Minibinder mutations against transcription elongation factor GreA

The target was transcription elongation factor GreA from Bacillales: MANKEDEIILTPEGYAQLDEELKELKTVKRKELAERLKVAISYGDLKENSEYHSAKDDQAFMETRIKQLENMMKYARVVSADSLDVTSVSVGSLVVLNDIEFSEKVEYRIVSPAEADVDQNKISYESPLGKELLGKKSGSVIKVDAPAGVIEYELLEIRLA

The starting binder was: RRLSLFEQYLRAYERVRERFERGEIDDAALERAGAFAQRAEAVYVVGSEEVDGNLYLAKRLLEEKRRREALDVIARVFDQVRLLREAAR

Structure prediction before any mutation:
Amino acid sequence: MANKEDEIILTPEGYAQLDEELKELKTVKRKELAERLKVAISYGDLKENSEYHSAKDDQAFMETRIKQLENMMKYARVVSADSLDVTSVSVGSLVVLNDIEFSEKVEYRIVSPAEADVDQNKISYESPLGKELLGKKSGSVIKVDAPAGVIEYELLEIRLA
Amino acid sequence: RRLSLFEQYLRAYERVRERFERGEIDDAALERAGAFAQRAEAVYVVGSEEVDGNLYLAKRLLEEKRRREALDVIARVFDQVRLLREAAR
């Protein structure tokens, strides 16, 4: 049986942040979306109920994210900072990306949701781009899938603080 | 100080809109304005179904050549992302 390409290297701090996000999604966010659906359904007329359809879409996205987090944590290997060789993106990483469509380099630091600040190019591992970056290796193509289309980045470089 | 990537995308959108308001029709530039907004959304703290829906709507409007309506929707996306940023502070 081949092991595989899904291994993800994390620091202890990075693992703890992913675990906290997973807990929040499974406890708070899941309940909030279930309540939104319940309220939307109570207004009736589901065919023309845009809040109902939006809530269903959000539920699907949230459940997919939960599965992604569970898989990342299942295949995570937690290593000390001394042995980390910056081969995989973790929480705290500075990443250098090439925006393929625009042929432009961009840099972001991956942080917790509480630390996010787009004005300082600190993006949350919950953000559409940040969640796709965790666990990826230099040279990977990062695809951010959204209803409006796919954004593609090439991961050029990973640095740690 | 340096402009954040959000502010860079917003200013790029504003330049496209100013050209449109002068009467210049450049559908490739209008599509890039939508792409700027999509990238601004991709980095904010929490995904938003409302923002995603507006990005899709803007794409549909551009395909239908409803250019002013698309630009108005794109402006709304930038406003929504800015509001989410302020709420997170």

All structures, and every verdict on whether binding rose, fell or held, were computed rather than measured.

1. The F6Y/Q38V/D72R/E86R variant was predicted to bind far less tightly than the starting binder, and could not be placed reliably. Binder Q38 had hydrogen-bonded to the target's G149 backbone and leaned against I151. The other three positions had little or no contact, making Q38V a suspect, though an unproven one.

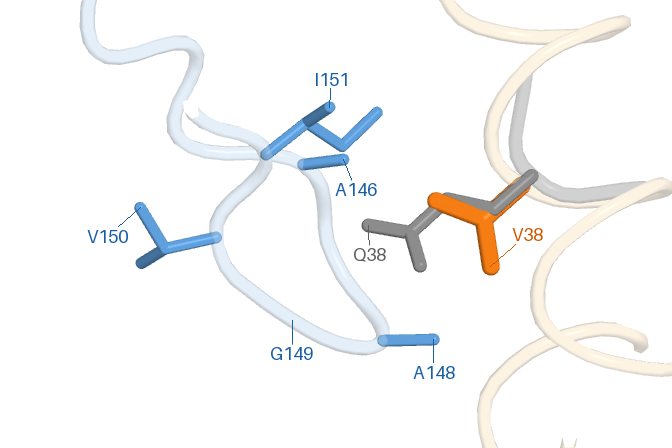
Q38V near target G149 and I151, with the old side chain gray, the new one orange and target residues blue. Dashes in these pictures mark polar contacts in a single prediction; the text counts only contacts that most of the models share.

2. When A35T, R39A, E49Y and Y56V were introduced into the starting binder, predicted binding declined sharply, leaving no trustworthy complex. Binder R39 had formed salt bridges with target D99 and E101 while lying against F102 and I151. Alanine has neither that charge nor that reach, although the more peripheral mutations may also have contributed.

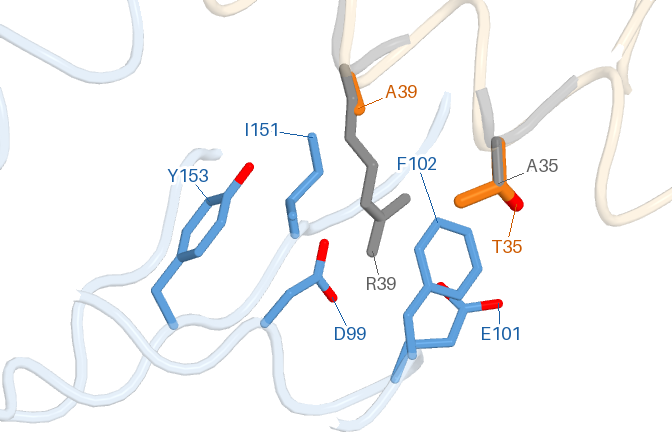
R39A and A35T overlaid on the earlier pose, near target D99, E101 and F102.

3. With S4H, A35E, V43F and K59Q, the binder's modelled hold loosened greatly and its placement became uncertain. Phenylalanine may have overfilled the space V43 occupied among target Y108, V118, I123 and L129, while A35E put an acid near target E101. The contacts of binder S4 with target D119 and binder K59 with target A148 were also at risk.

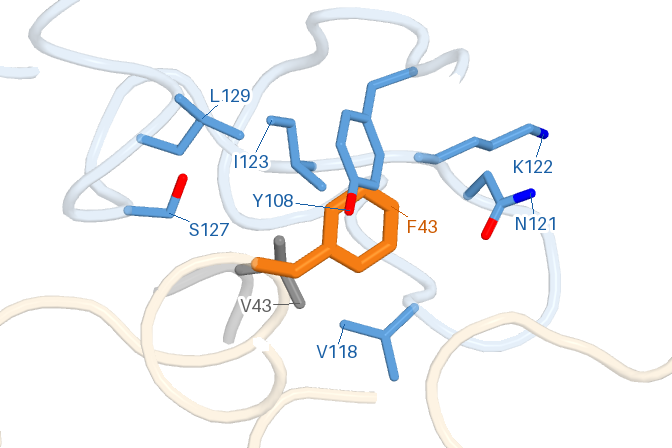
V43F overlaid on the earlier pose, among target Y108, V118, I123 and L129.

4. The R39A/V46P/E49D/Y56E design was expected to bind far more weakly than the starting binder, and gave no reliable binding geometry. It again removed the arginine paired with target D99 and E101, but a loop proline and extra negative charge could also have hurt.

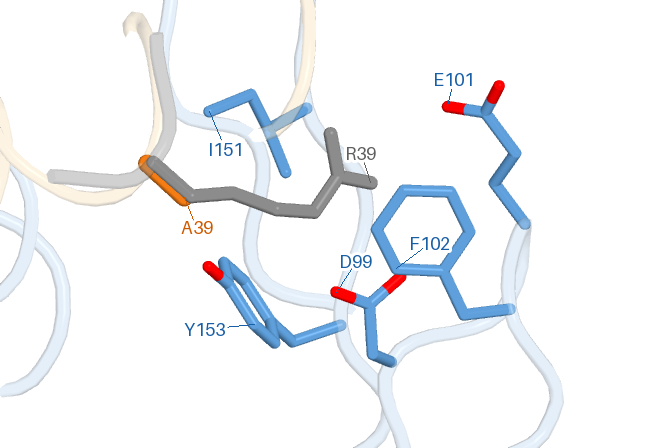
R39A overlaid on the earlier pose, near target D99, E101 and I151.

5. When V43A alone was introduced, predicted binding improved greatly, and this design became the current lead. Valine had touched target Y108, V118, I123 and L129, whereas alanine kept Y108 and gained a backbone hydrogen bond to S127. Binder Q38 also reached target A146 and the A148 backbone, and binder Y44 met target I123. The smaller side chain probably let the binder's second helix settle closer.

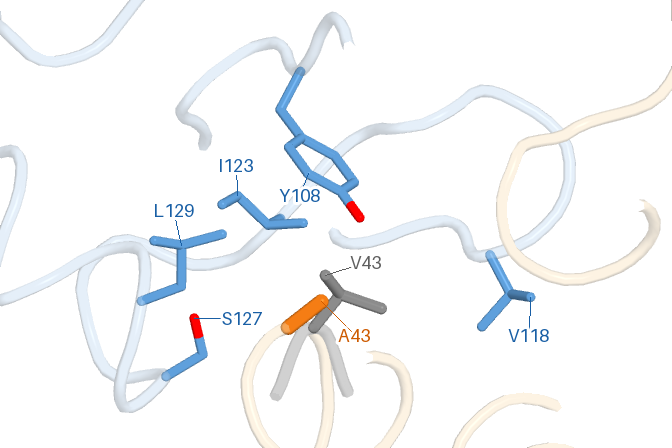
V43A among target Y108, I123, S127 and L129.

6. With R85N, the computed hold was essentially unchanged, so the V43A design remained the current lead. This fourth-helix position traded salt bridges with target D117 and D119 for a hydrogen bond to the V118 backbone. Binder R89 picked up target D117, perhaps compensating, while binder L5 lost its packing against target N121.

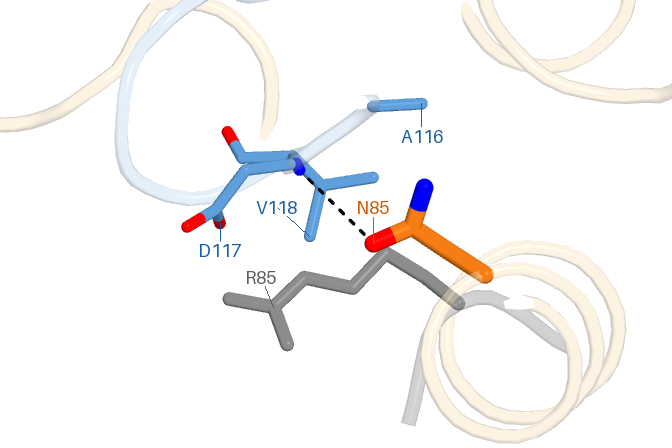
R85N beside target A116, D117 and V118, with the old binder overlaid on the new pose.

7. The F36I/R39F variant was predicted to bind far less tightly than the current lead, with no dependable placement. Both original side chains had rested against target F102, and phenylalanine could not replace the arginine's salt bridges to D99 and E101. That fitted the earlier losses involving R39, though F36I was not ruled out.

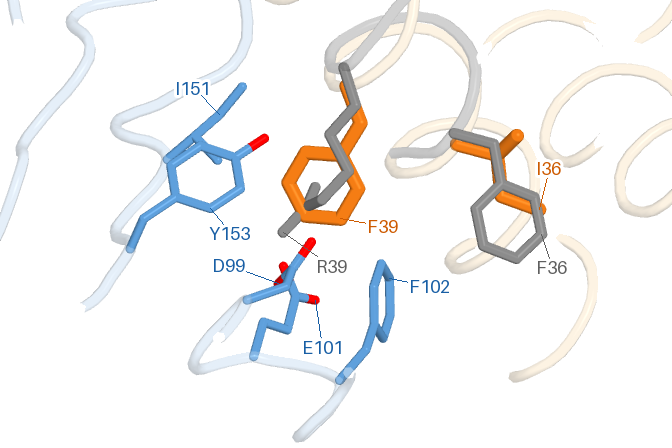
R39F and F36I overlaid on the earlier pose, near target D99, E101 and F102.

8. When F6Y was introduced into the current lead, predicted binding held steady, and the design was not adopted. Either ring lay against target V118, and the added hydroxyl found no partner.

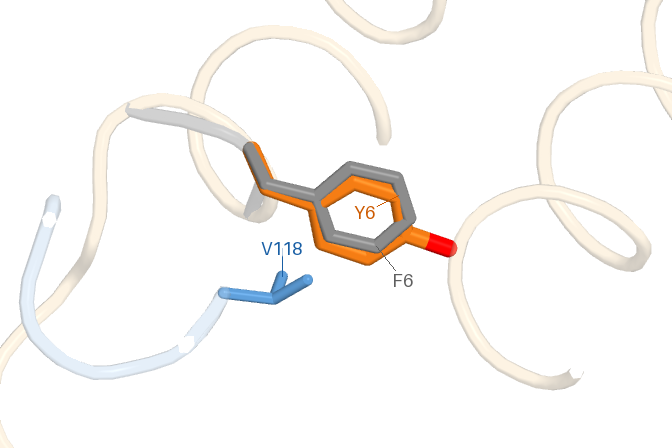
F6Y beside target V118.

9. With Q38V and Y44F, the modelled hold loosened, and neither was kept. Binder F44 retained the contacts with target V118 and I123 and added Y108. Binder V38 kept only target I151, losing A146 and the backbone hydrogen bonds to A148 and G149. The short, branched valine's failure to reach that stretch seemed the likelier cause.

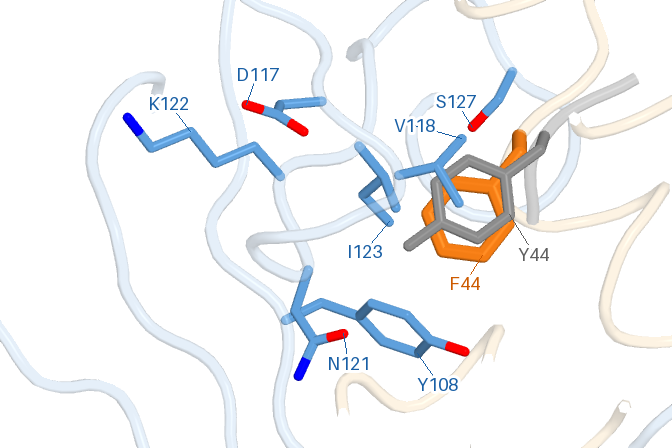
Y44F among target Y108, V118 and I123.

10. The S4Q/F6T/R32M/Y56V design was expected to bind far more weakly than the current lead. Binder M32 still touched target F102 and binder V56 met target P147, but the N-terminal end lost much of its grip. Positions 4 and 6 left target D119 and V118, and binder L5 stopped packing against target Y108 and N121. A new hydrogen bond from binder Y9 to target D99 apparently could not compensate.

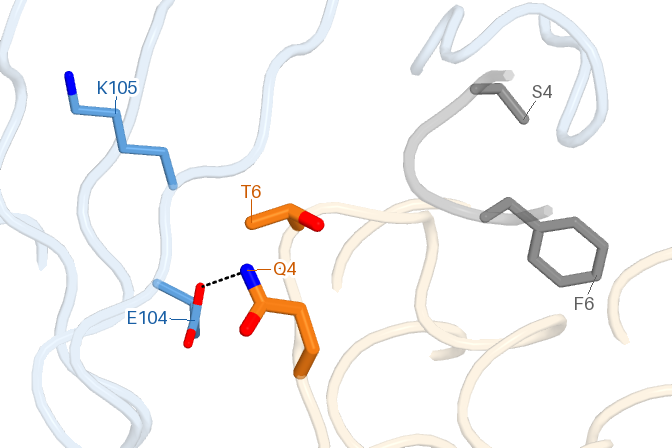
S4Q and F6T near target E104 and K105, with the old binder overlaid on the new pose.

11. When L5T and R85N were introduced together, predicted binding improved, and both joined V43A in the current lead. Binder T5 stayed against target V106 and Y108 and kept the backbone hydrogen bond to N121, though it no longer packed there. Binder N85 replaced the arginine's salt bridges with hydrogen bonds to the target's D117 and V118 backbone. Binder Y44 gained packing with target Y108 and D117, as did binder R39 with target D99. Since R85N alone had been neutral, the gain presumably came from L5T or the pairing.

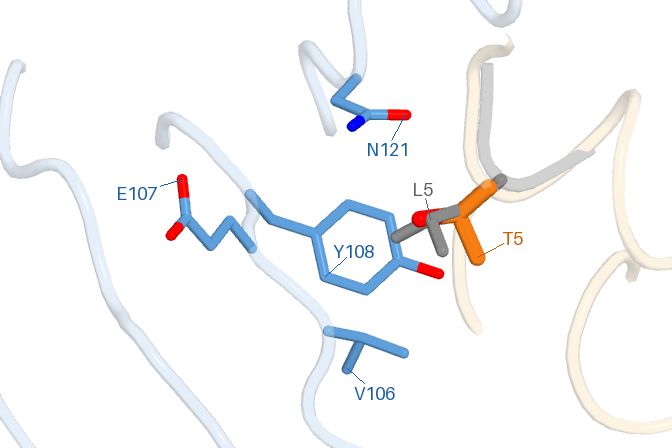
L5T beside target V106, Y108 and N121.

12. With F6Y, F36Y, E41A and A75G, the computed hold tightened, and all four were carried forward. Binder Y36 stayed against target F102 and added packing and a hydrogen bond with E104, a natural partner for a hydroxyl. This was the most visible gain, but no design isolated it. Binder Y6 still met target V118, binder A41 only grazed target P128, and binder G75 made no lasting contact.

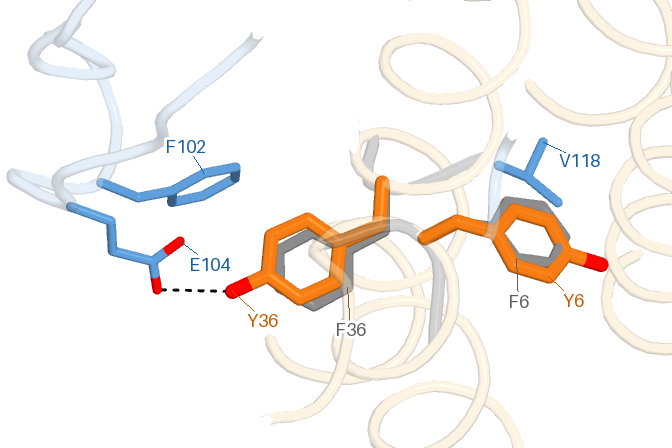
F36Y and F6Y with target F102, E104 and V118.

13. The Q38M variant was predicted to bind about as well as the current lead, and was not kept. Methionine gave up the hydrogen bonds to the target's A148 and G149 backbone but lay along A146, A148, G149 and I151. Covering that stretch could apparently substitute for hydrogen bonding to it.

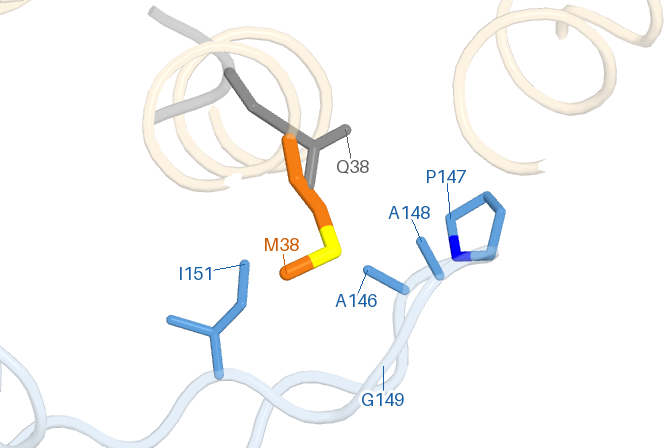
Q38M beside target A146, A148, G149 and I151.

14. When Q38N and N85V were introduced, modelled binding stayed level and the current lead stood. Binder N38 kept the hydrogen bonds to target A148 and G149 but lost A146 and I151. Binder V85 touched target A116 and V118 without hydrogen bonding, and binder E7 came near the like-charged target D119. Both positions seemed to allow some latitude, unless opposing effects cancelled.

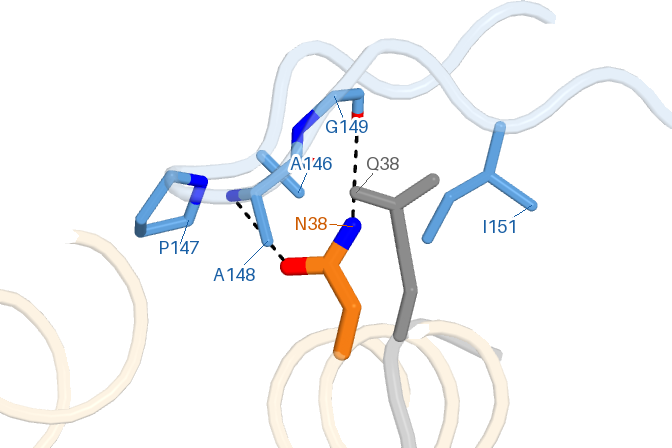
Q38N beside target A148, G149 and I151.

15. With R2K, the predicted hold was about the same, and the current lead kept its arginine. The swap preserved the charge at a loop position where neither side chain consistently touched the target.

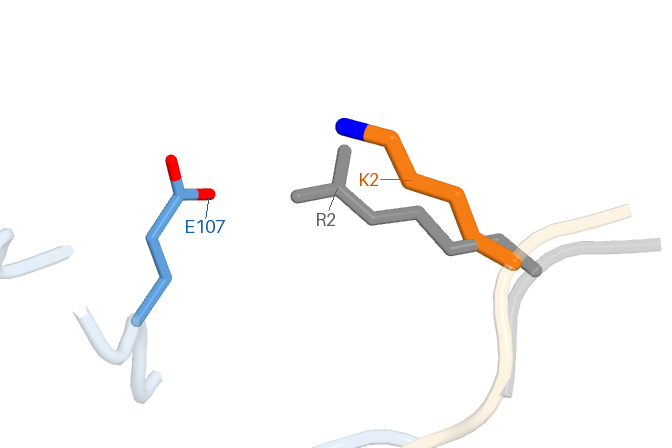
R2K with target E107.

16. The S4A/K59R variant was expected to match the current lead, and did not replace it. Binder A4 stayed against target D119 but lost serine's hydrogen bond to the V118 backbone, while binder R59 added one to the target's A148 backbone. The two changes may have offset each other, or both may have mattered little.

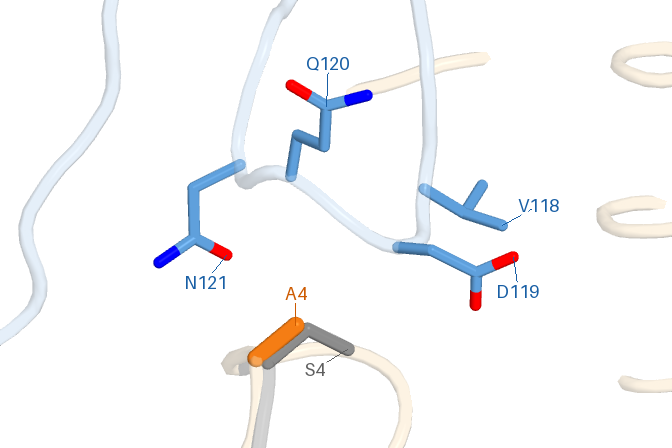
S4A beside target V118 and D119.

The best overall was design 12, carrying L5T, F6Y, F36Y, E41A, V43A, A75G and R85N. It was predicted to bind far better than the start, with a confidently modelled interface.

Its sequence was: RRLSTYEQYLRAYERVRERFERGEIDDAALERAGAYAQRAAAAYVVGSEEVDGNLYLAKRLLEEKRRREALDVIGRVFDQVRLLNEAAR

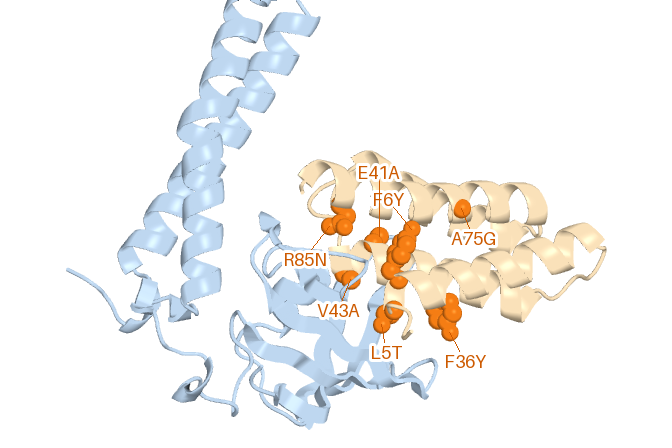
The final complex, with the target pale blue, the binder pale orange and side chains that differ from the start as orange spheres.

The predictions favored a binder whose second helix sat snugly against GreA. The clearest preference was for a small residue at binder position 43, with alanine beside target Y108 and backbone hydrogen bonds from positions 42 and 43 to target L129 and S127. Along that helix, the favored design had arginine at 39 for target D99 and E101, tyrosine at 36 for F102 and E104, and an aromatic ring at 44 against Y108, V118 and I123. Position 38 seemed to need a side chain reaching target A148 and G149, as glutamine, methionine and asparagine all did.

Outside that helix, the predictions favored threonine at binder position 5, tested only alongside N85, and accepted either phenylalanine or tyrosine at 6 against target V118. Position 85 did not require a positive charge. The changes to avoid were bulk at 43, valine at 38, loss of the ring at 6 and any replacement of R39 tried here, although these warnings came mostly from designs with several mutations at once.